Engineer: What surface does the nanobody cover on this DUF7344 domain-containing protein from Natrialbaceae?

The target: MNANPHAEKCDELLQLLCHRHRRQILRFLDTQPTNTATVDELVEHVDSQSGETSLSTEMHHVHLPKLADSGLIEWDSRSETVRYYPEPLCQDMLRTLRSHNAQSTSV

The starting nanobody: QVQLQESGGGLVMTGGSLRLSCAVSGRTSSLRAVAWFRQAPGKEREFVSGMLLRFGFTYSADSVKDRFTISRDKTKNTVYLQMNSLKPEDTAVYYCAAGELLRSIIEGDDSGLVYWGQGTQVTVSS

Predicted structure:
Amino acid sequence: MNANPHAEKCDELLQLLCHRHRRQILRFLDTQPTNTATVDELVEHVDSQSGETSLSTEMHHVHLPKLADSGLIEWDSRSETVRYYPEPLCQDMLRTLRSHNAQSTSV
Amino acid sequence: QVQLQESGGGLVMTGGSLRLSCAVSGRTSSLRAVAWFRQAPGKEREFVSGMLLRFGFTYSADSVKDRFTISRDKTKNTVYLQMNSLKPEDTAVYYCAAGELLRSIIEGDDSGLVYWGQGTQVTVSS
Repeated sequence: MNANPHAEKCDELLQLLCHRHRRQILRFLDTQPTNTATVDELVEHVDSQSGETSLSTEMHHVHLPKLADSGLIEWDSRSETVRYYPEPLCQDMLRTLRSHNAQSTSV
Repeated sequence: QVQLQESGGGLVMTGGSLRLSCAVSGRTSSLRAVAWFRQAPGKEREFVSGMLLRFGFTYSADSVKDRFTISRDKTKNTVYLQMNSLKPEDTAVYYCAAGELLRSIIEGDDSGLVYWGQGTQVTVSS
């Protein structure tokens, strides 16, 4: 598996970014000072965007673990803070997906 | 039991390029991140660019992100810093560092498993 590290990175990012709540988490972190936020801030932001009521459980058990296991975020369970490292390909993918979402809602 | 060895530094004219190498050896299975730092005379050491090794995610300081690129040759266990469009203010000793968390390497306060090389001098003349 040493022949195409770019393909492995792309595959992992696609898997991480396929869920809209993970995209919302990363977009919010990107707007924060030092790309850092508490888990409570993340839940509040994503809840306000989606209108879903059980998102905190899904956040803690599915989304944050997936993002942290990949290394794209680092999650400190003591302080309950999360930090995002703006990866260039990830940023490009998020930008592209935001443009298509805007088109579908406005057009 | 991790050893880091930088190489590739030297004297270069303004506008030139250099590629630094960080050879990583020893018991590397716990390492998840490698980063480059630099320290100019009279200044504190500052973060330049870093890589999360599992999937090659990268992050660079704003001051260099358009000019410097971190990359990796997994078969040689080596991380590179390609430095283009060099300026006199890039003159510094460049260090590689490795550890379990990129956050720990960048912030320096979560001390457990951060390893440092001895550094390589880069001098950019006008």

Analyst: A patch of helices, strands and loops that mixes charged and hydrophobic side chains. Every structure and change in binding here is computed, not measured. Numbering is sequential along each chain; mutations are in the nanobody, and the residues they touch are the target's.

Engineer: How does Arg32Leu + Glu107Ser do, removing charges from CDR1 and CDR3?

Analyst: The starting design has no dependable pose, so the old contacts are unknown. This mutant underperforms it in silico and is just as hard to place.

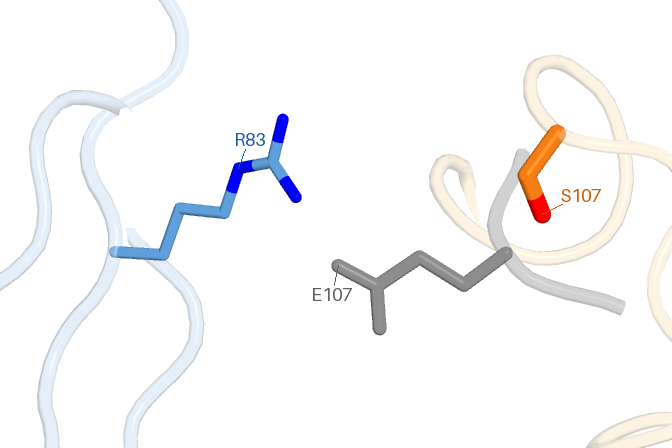
Glu107Ser near Arg83, with old side chains gray, new ones orange and target residues blue. Each close-up shows one of several predicted models, with close polar atoms joined by dashes; the description keeps to bonds found in a majority of the models.

Engineer: And Phe55Val + Leu102Phe, shrinking a CDR2 side chain and enlarging one in CDR3?

Analyst: That is expected to hurt. With neither version reliably docked, contacts offer no explanation.

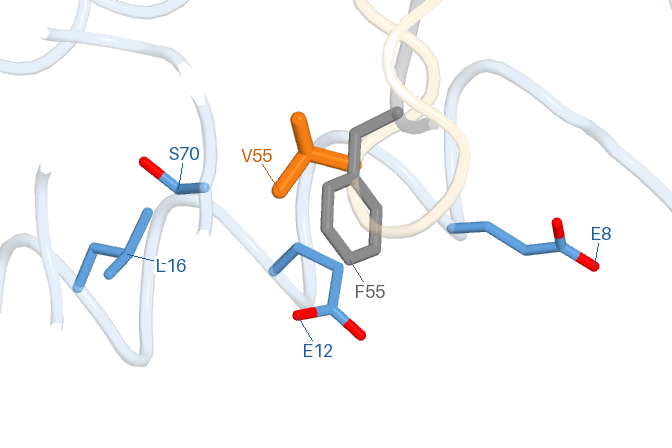
Phe55Val near Glu8, Glu12, Leu16 and Ser70.

Engineer: What about Phe55Gly + Glu107Trp, taking a ring from CDR2 and adding one to CDR3?

Analyst: It is predicted to diminish binding, and the pose remains unresolved.

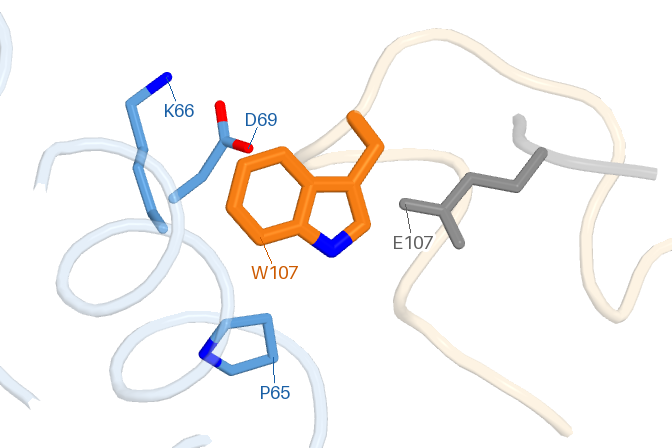
Glu107Trp near Pro65, Lys66 and Asp69, with the old binder overlaid on the new pose.

Engineer: Arg54Lys + Glu107Asp keeps both charges, in CDR2 and CDR3. What happens?

Analyst: A large boost in binding is predicted, and this becomes the parent. A clear pose appears: Lys54 forms a salt bridge with Asp69 and hydrogen-bonds to its backbone, while Asp107 pairs with Arg83. The smaller side chains may fit these charge pairs better, though their contributions can't be separated.

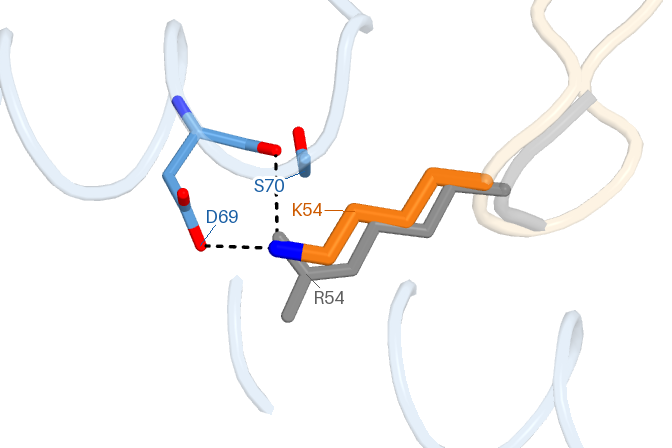
Arg54Lys beside Asp69 and Ser70.

Engineer: In CDR2, Leu52 rests on Gly71, and Phe55 on Glu12 and Ser70. What does Leu52Ile + Phe55Ile do?

Analyst: It underperforms badly in silico. Both isoleucines keep those partners and the nanobody's Leu102 gains packing on Glu74, but its Phe57 loses Glu12. Branching near the backbone may disturb the loop, although such small contact changes hardly explain the drop.

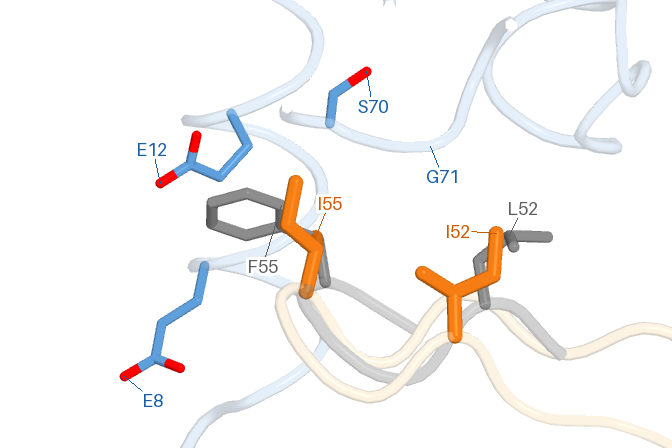
Leu52Ile + Phe55Ile with Glu8, Glu12, Ser70 and Gly71.

Engineer: Phe55Leu + Leu101Asn changes that same ring and a CDR3 leucine lying against Glu74. How does it fare?

Analyst: Expect it to hurt considerably. The pose becomes uncertain, perhaps because two hydrophobic contacts are altered at once.

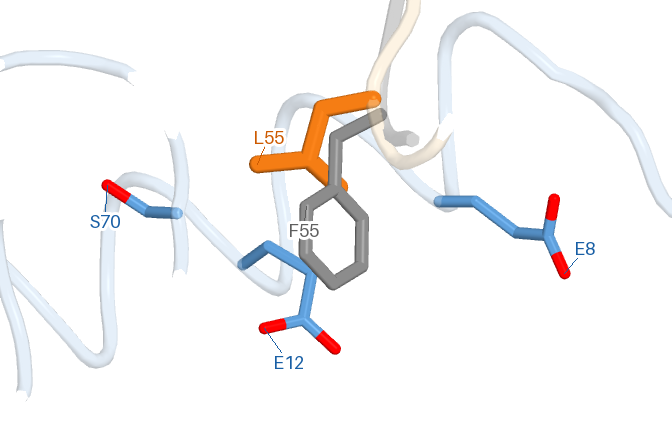
Phe55Leu near Glu8, Glu12 and Ser70.

Engineer: And Phe57Lys + Tyr59Lys, in CDR2?

Analyst: Phe57 nestles among Lys9, Glu12, Leu13, Leu16, Ser70, Leu72 and Glu87, while Tyr59 leans on Tyr85 and Pro86. Predicted binding diminishes sharply, and no reliable pose survives. Despite the nearby acids, lysines probably substitute poorly for rings on these partly oily surfaces.

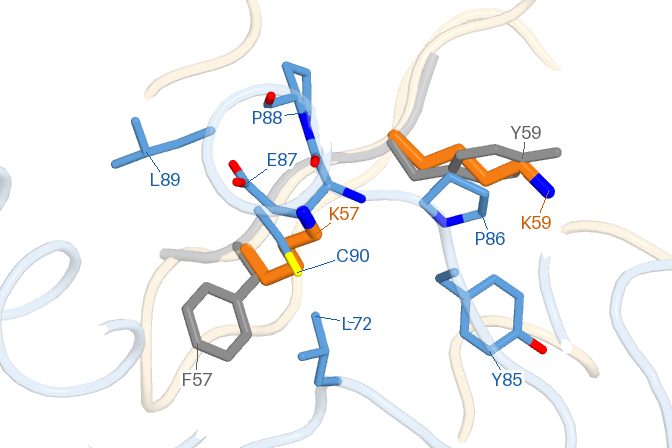
Phe57Lys + Tyr59Lys near Leu72, Tyr85, Pro86 and Glu87, with the mutant overlaid on the parent's pose.

Engineer: Lys54 pairs with Asp69, and Leu101 touches Glu74. What comes of Lys54Arg + Leu101Arg?

Analyst: It underperforms the parent by far in silico, with no settled pose. Opposite charge alone apparently isn't enough; the bulkier arginine may fit poorly at either site.

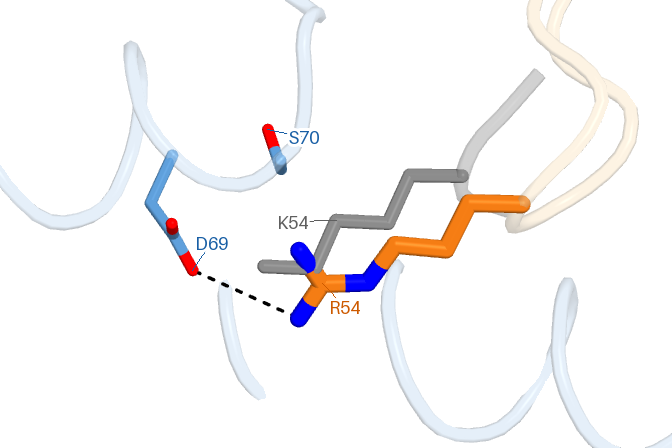
Lys54Arg beside Asp69 and Ser70.

Engineer: What about Phe55Met + Leu102Phe?

Analyst: Phe55 covers Glu12 and Ser70; Leu102 packs against Tyr85, and its backbone hydrogen-bonds to Glu74. The pair is expected to hurt greatly, and the docking turns doubtful. Both replacements are hydrophobic, so shape may matter.

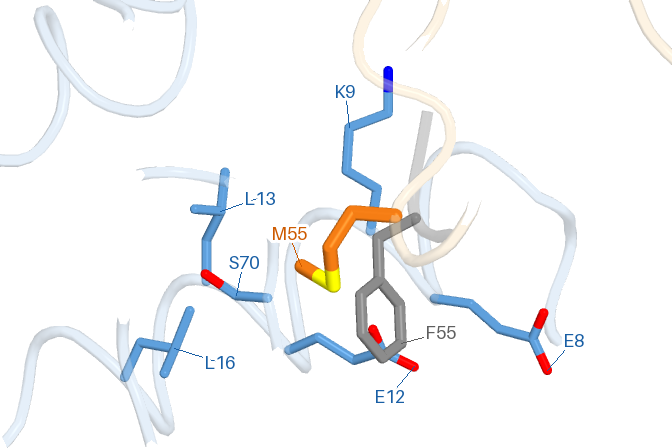
Phe55Met near Glu8, Lys9, Glu12, Leu13, Leu16 and Ser70.

Engineer: Next to Leu102 in CDR3, Arg103 bonds through its backbone to Glu74 and Tyr85. How does Leu102Lys + Arg103Lys do?

Analyst: Binding is predicted to diminish steeply, and the nanobody can't be placed. Lysines could make those backbone bonds too, so lost leucine packing or a changed loop shape is a plausible cause.

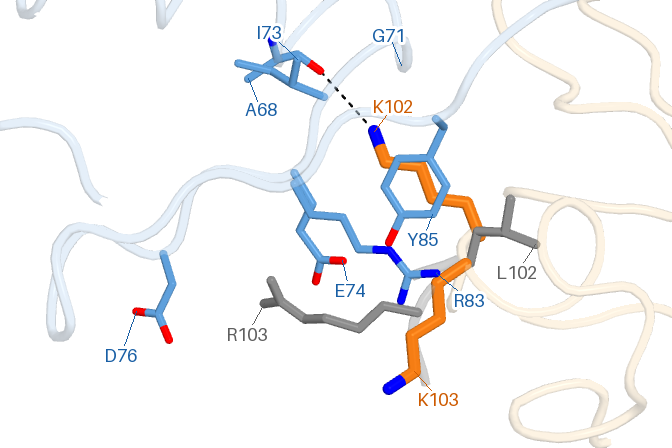
Leu102Lys + Arg103Lys near Glu74, Asp76, Arg83 and Tyr85.

Engineer: Arg103Ser + Asp107Glu alters that arginine and the partner of Arg83. What's the result?

Analyst: A heavy underperformance in silico, without a trustworthy pose. The arginine may help position CDR3, or the longer acid may fit less well.

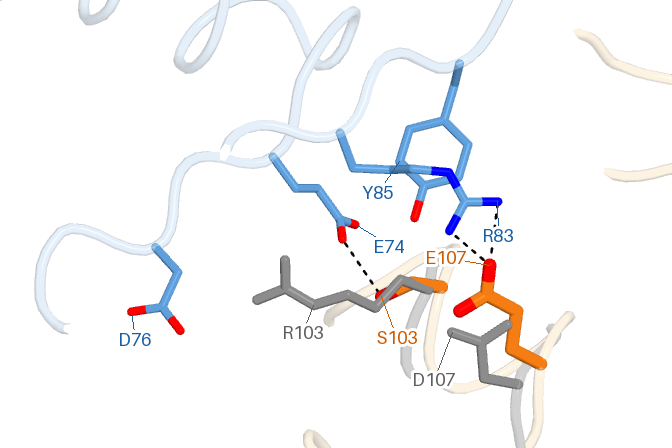
Arg103Ser + Asp107Glu near Glu74, Asp76, Arg83 and Tyr85.

Engineer: In CDR2, Gly56 only grazes Lys9, while Phe57 fills the hollow by Leu13, Leu16 and Leu72. What does Gly56Leu + Phe57Gly do?

Analyst: It is expected to hurt a lot. The pose shifts, and Leu56 takes over contacts with Lys9, Glu12, Leu13, Ser70 and Leu72, adding a backbone-to-backbone bond with Ser70. Gly57 just brushes Ser70 and Gly71. The nanobody's Leu52 gains Glu74 and Tyr85, and its Phe55 trades Ser70 for Glu8. Leucine misses Leu16 and Glu87, so it may be an incomplete stand-in for the ring.

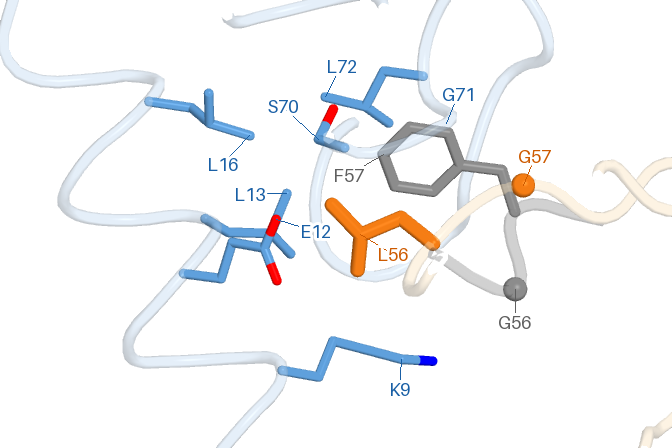
Gly56Leu + Phe57Gly among Lys9, Glu12, Leu13, Leu16, Ser70 and Leu72, with the old binder overlaid on the new pose.

Engineer: Arg32 in CDR1 skims Ala68 and Asp69, and Leu52 sits on Gly71. What about Arg32Lys + Leu52Arg?

Analyst: This outperforms the parent in silico and replaces it. Lys32 makes no lasting contact. Arg52 still packs on Gly71 and hydrogen-bonds to the backbones of Gly71, Leu72 and Tyr85, while the nanobody's Phe57 also reaches Gly71. Arginine's donors likely suit the carbonyls of these loops, though neither mutation is assessed alone.

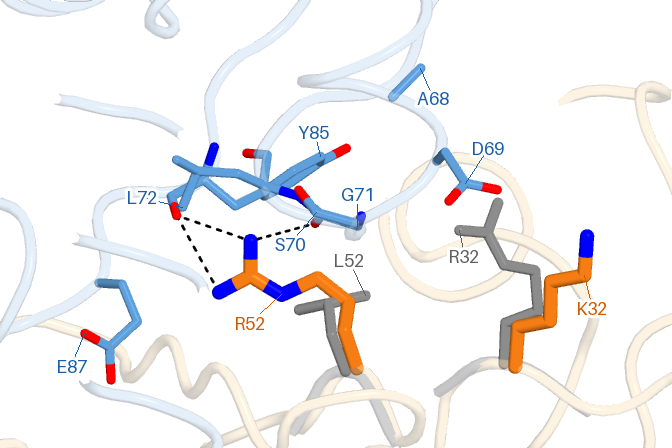
Arg32Lys + Leu52Arg with Ala68, Asp69, Gly71, Leu72 and Tyr85.

Engineer: Gly56 now skirts Lys9 and Glu87, with Phe57 still in its hollow. And Gly56Val + Phe57Tyr?

Analyst: The prediction is greatly diminished binding and an indeterminate pose. Valine may strain the loop, or the hydroxyl may be unwelcome among leucines.

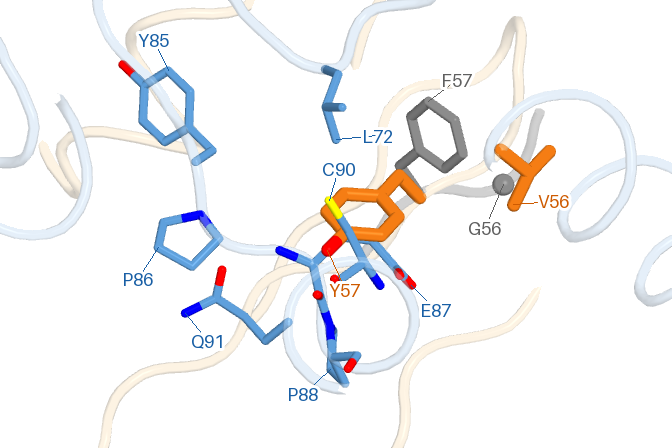
Gly56Val + Phe57Tyr near Leu72, Tyr85, Pro86 and Glu87, with the mutant overlaid on the parent's pose.

Engineer: How does Arg52Leu + Asp107Glu fare, changing the residues bonded to the target's loops and to Arg83?

Analyst: It underperforms severely in silico. Glu107 keeps the salt bridge. Leu52 touches Gly71 but makes none of arginine's hydrogen bonds, and the nanobody's Phe57 loses Gly71. That points toward position 52, though glutamate may share the cost.

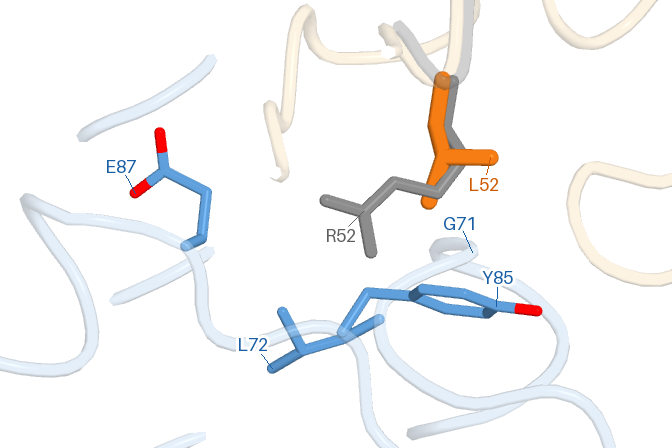
Arg52Leu with Gly71, Leu72, Tyr85 and Glu87.

Engineer: With Phe55 on Glu12 and Ser70, and Asp107 on Arg83, what does Phe55Leu + Asp107Glu do?

Analyst: It is expected to hurt substantially, leaving no convincing pose. Leucine may cover the helices less well than a flat ring, but the longer acid could also be responsible.

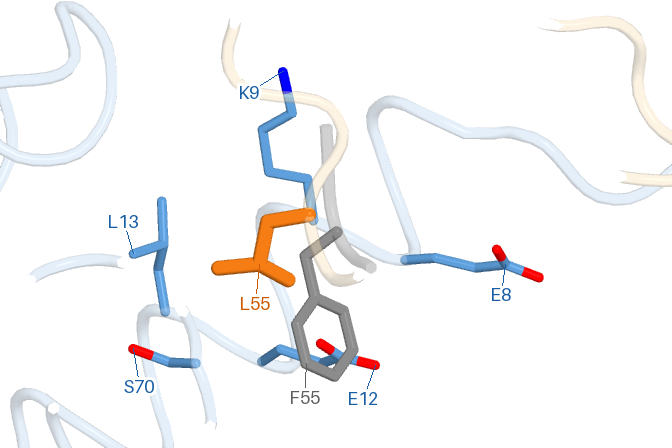
Phe55Leu near Glu8, Lys9, Glu12, Leu13 and Ser70.

Engineer: And Tyr59Leu + Arg103Phe?

Analyst: Tyr59 lies on Tyr85 and Pro86; Arg103 keeps its backbone bonds and now packs on Asp76. Predicted binding diminishes drastically, and the pose is no longer defined. Leucine may lose ring packing, and phenylalanine probably suits the acidic strand poorly.

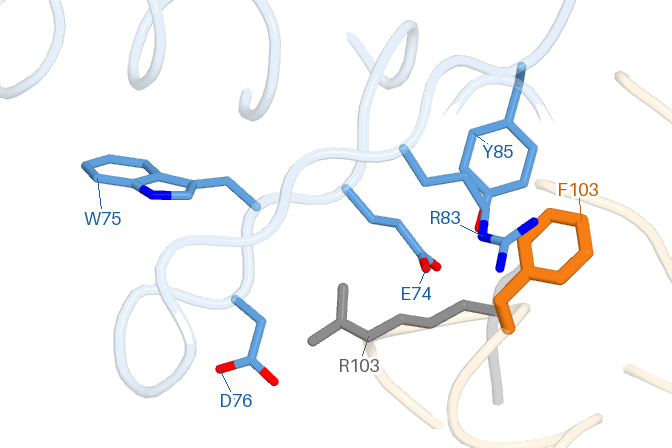
Arg103Phe near Glu74, Trp75, Asp76, Arg83 and Tyr85.

Engineer: Which design comes out best?

Analyst: The one carrying Arg32Lys + Leu52Arg + Arg54Lys + Glu107Asp. It far outperforms the start in silico, with a confidently modelled interface.

Its sequence: QVQLQESGGGLVMTGGSLRLSCAVSGRTSSLKAVAWFRQAPGKEREFVSGMRLKFGFTYSADSVKDRFTISRDKTKNTVYLQMNSLKPEDTAVYYCAAGELLRSIIDGDDSGLVYWGQGTQVTVSS

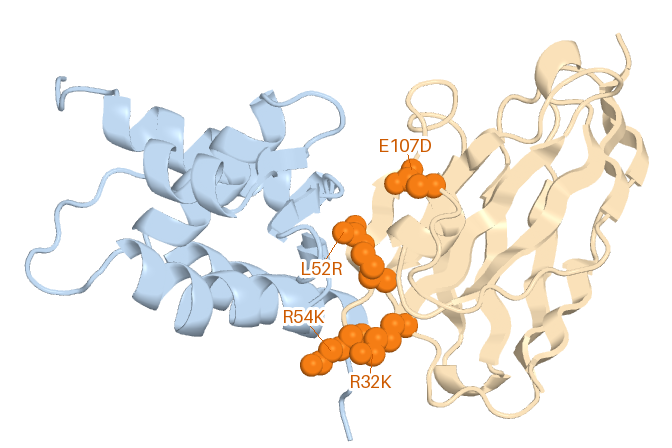
The final complex, with the target pale blue, the nanobody pale orange and the changed side chains as orange spheres.

Engineer: So what does this target want from a binder?

Analyst: The predictions favor hydrophobic packing flanked by well-fitted polar contacts. In CDR2, that means Phe57 against the target's leucines with Gly56 beside it, rings at 55 and 59, Arg52 bonding to loop backbones, and Lys54 facing Asp69. In CDR3, they favor Leu101, Leu102 and Ile106 packing around Glu74 and Tyr85, Arg103 beside the acidic strand, and Asp107 facing Arg83. The nanobody's framework Lys74 adds a salt bridge to Glu8.

They disfavor replacing the CDR2 rings, putting polar residues in place of the CDR3 leucines, and assuming that like charges are interchangeable. Because the mutations come in pairs, each single-position preference remains an inference.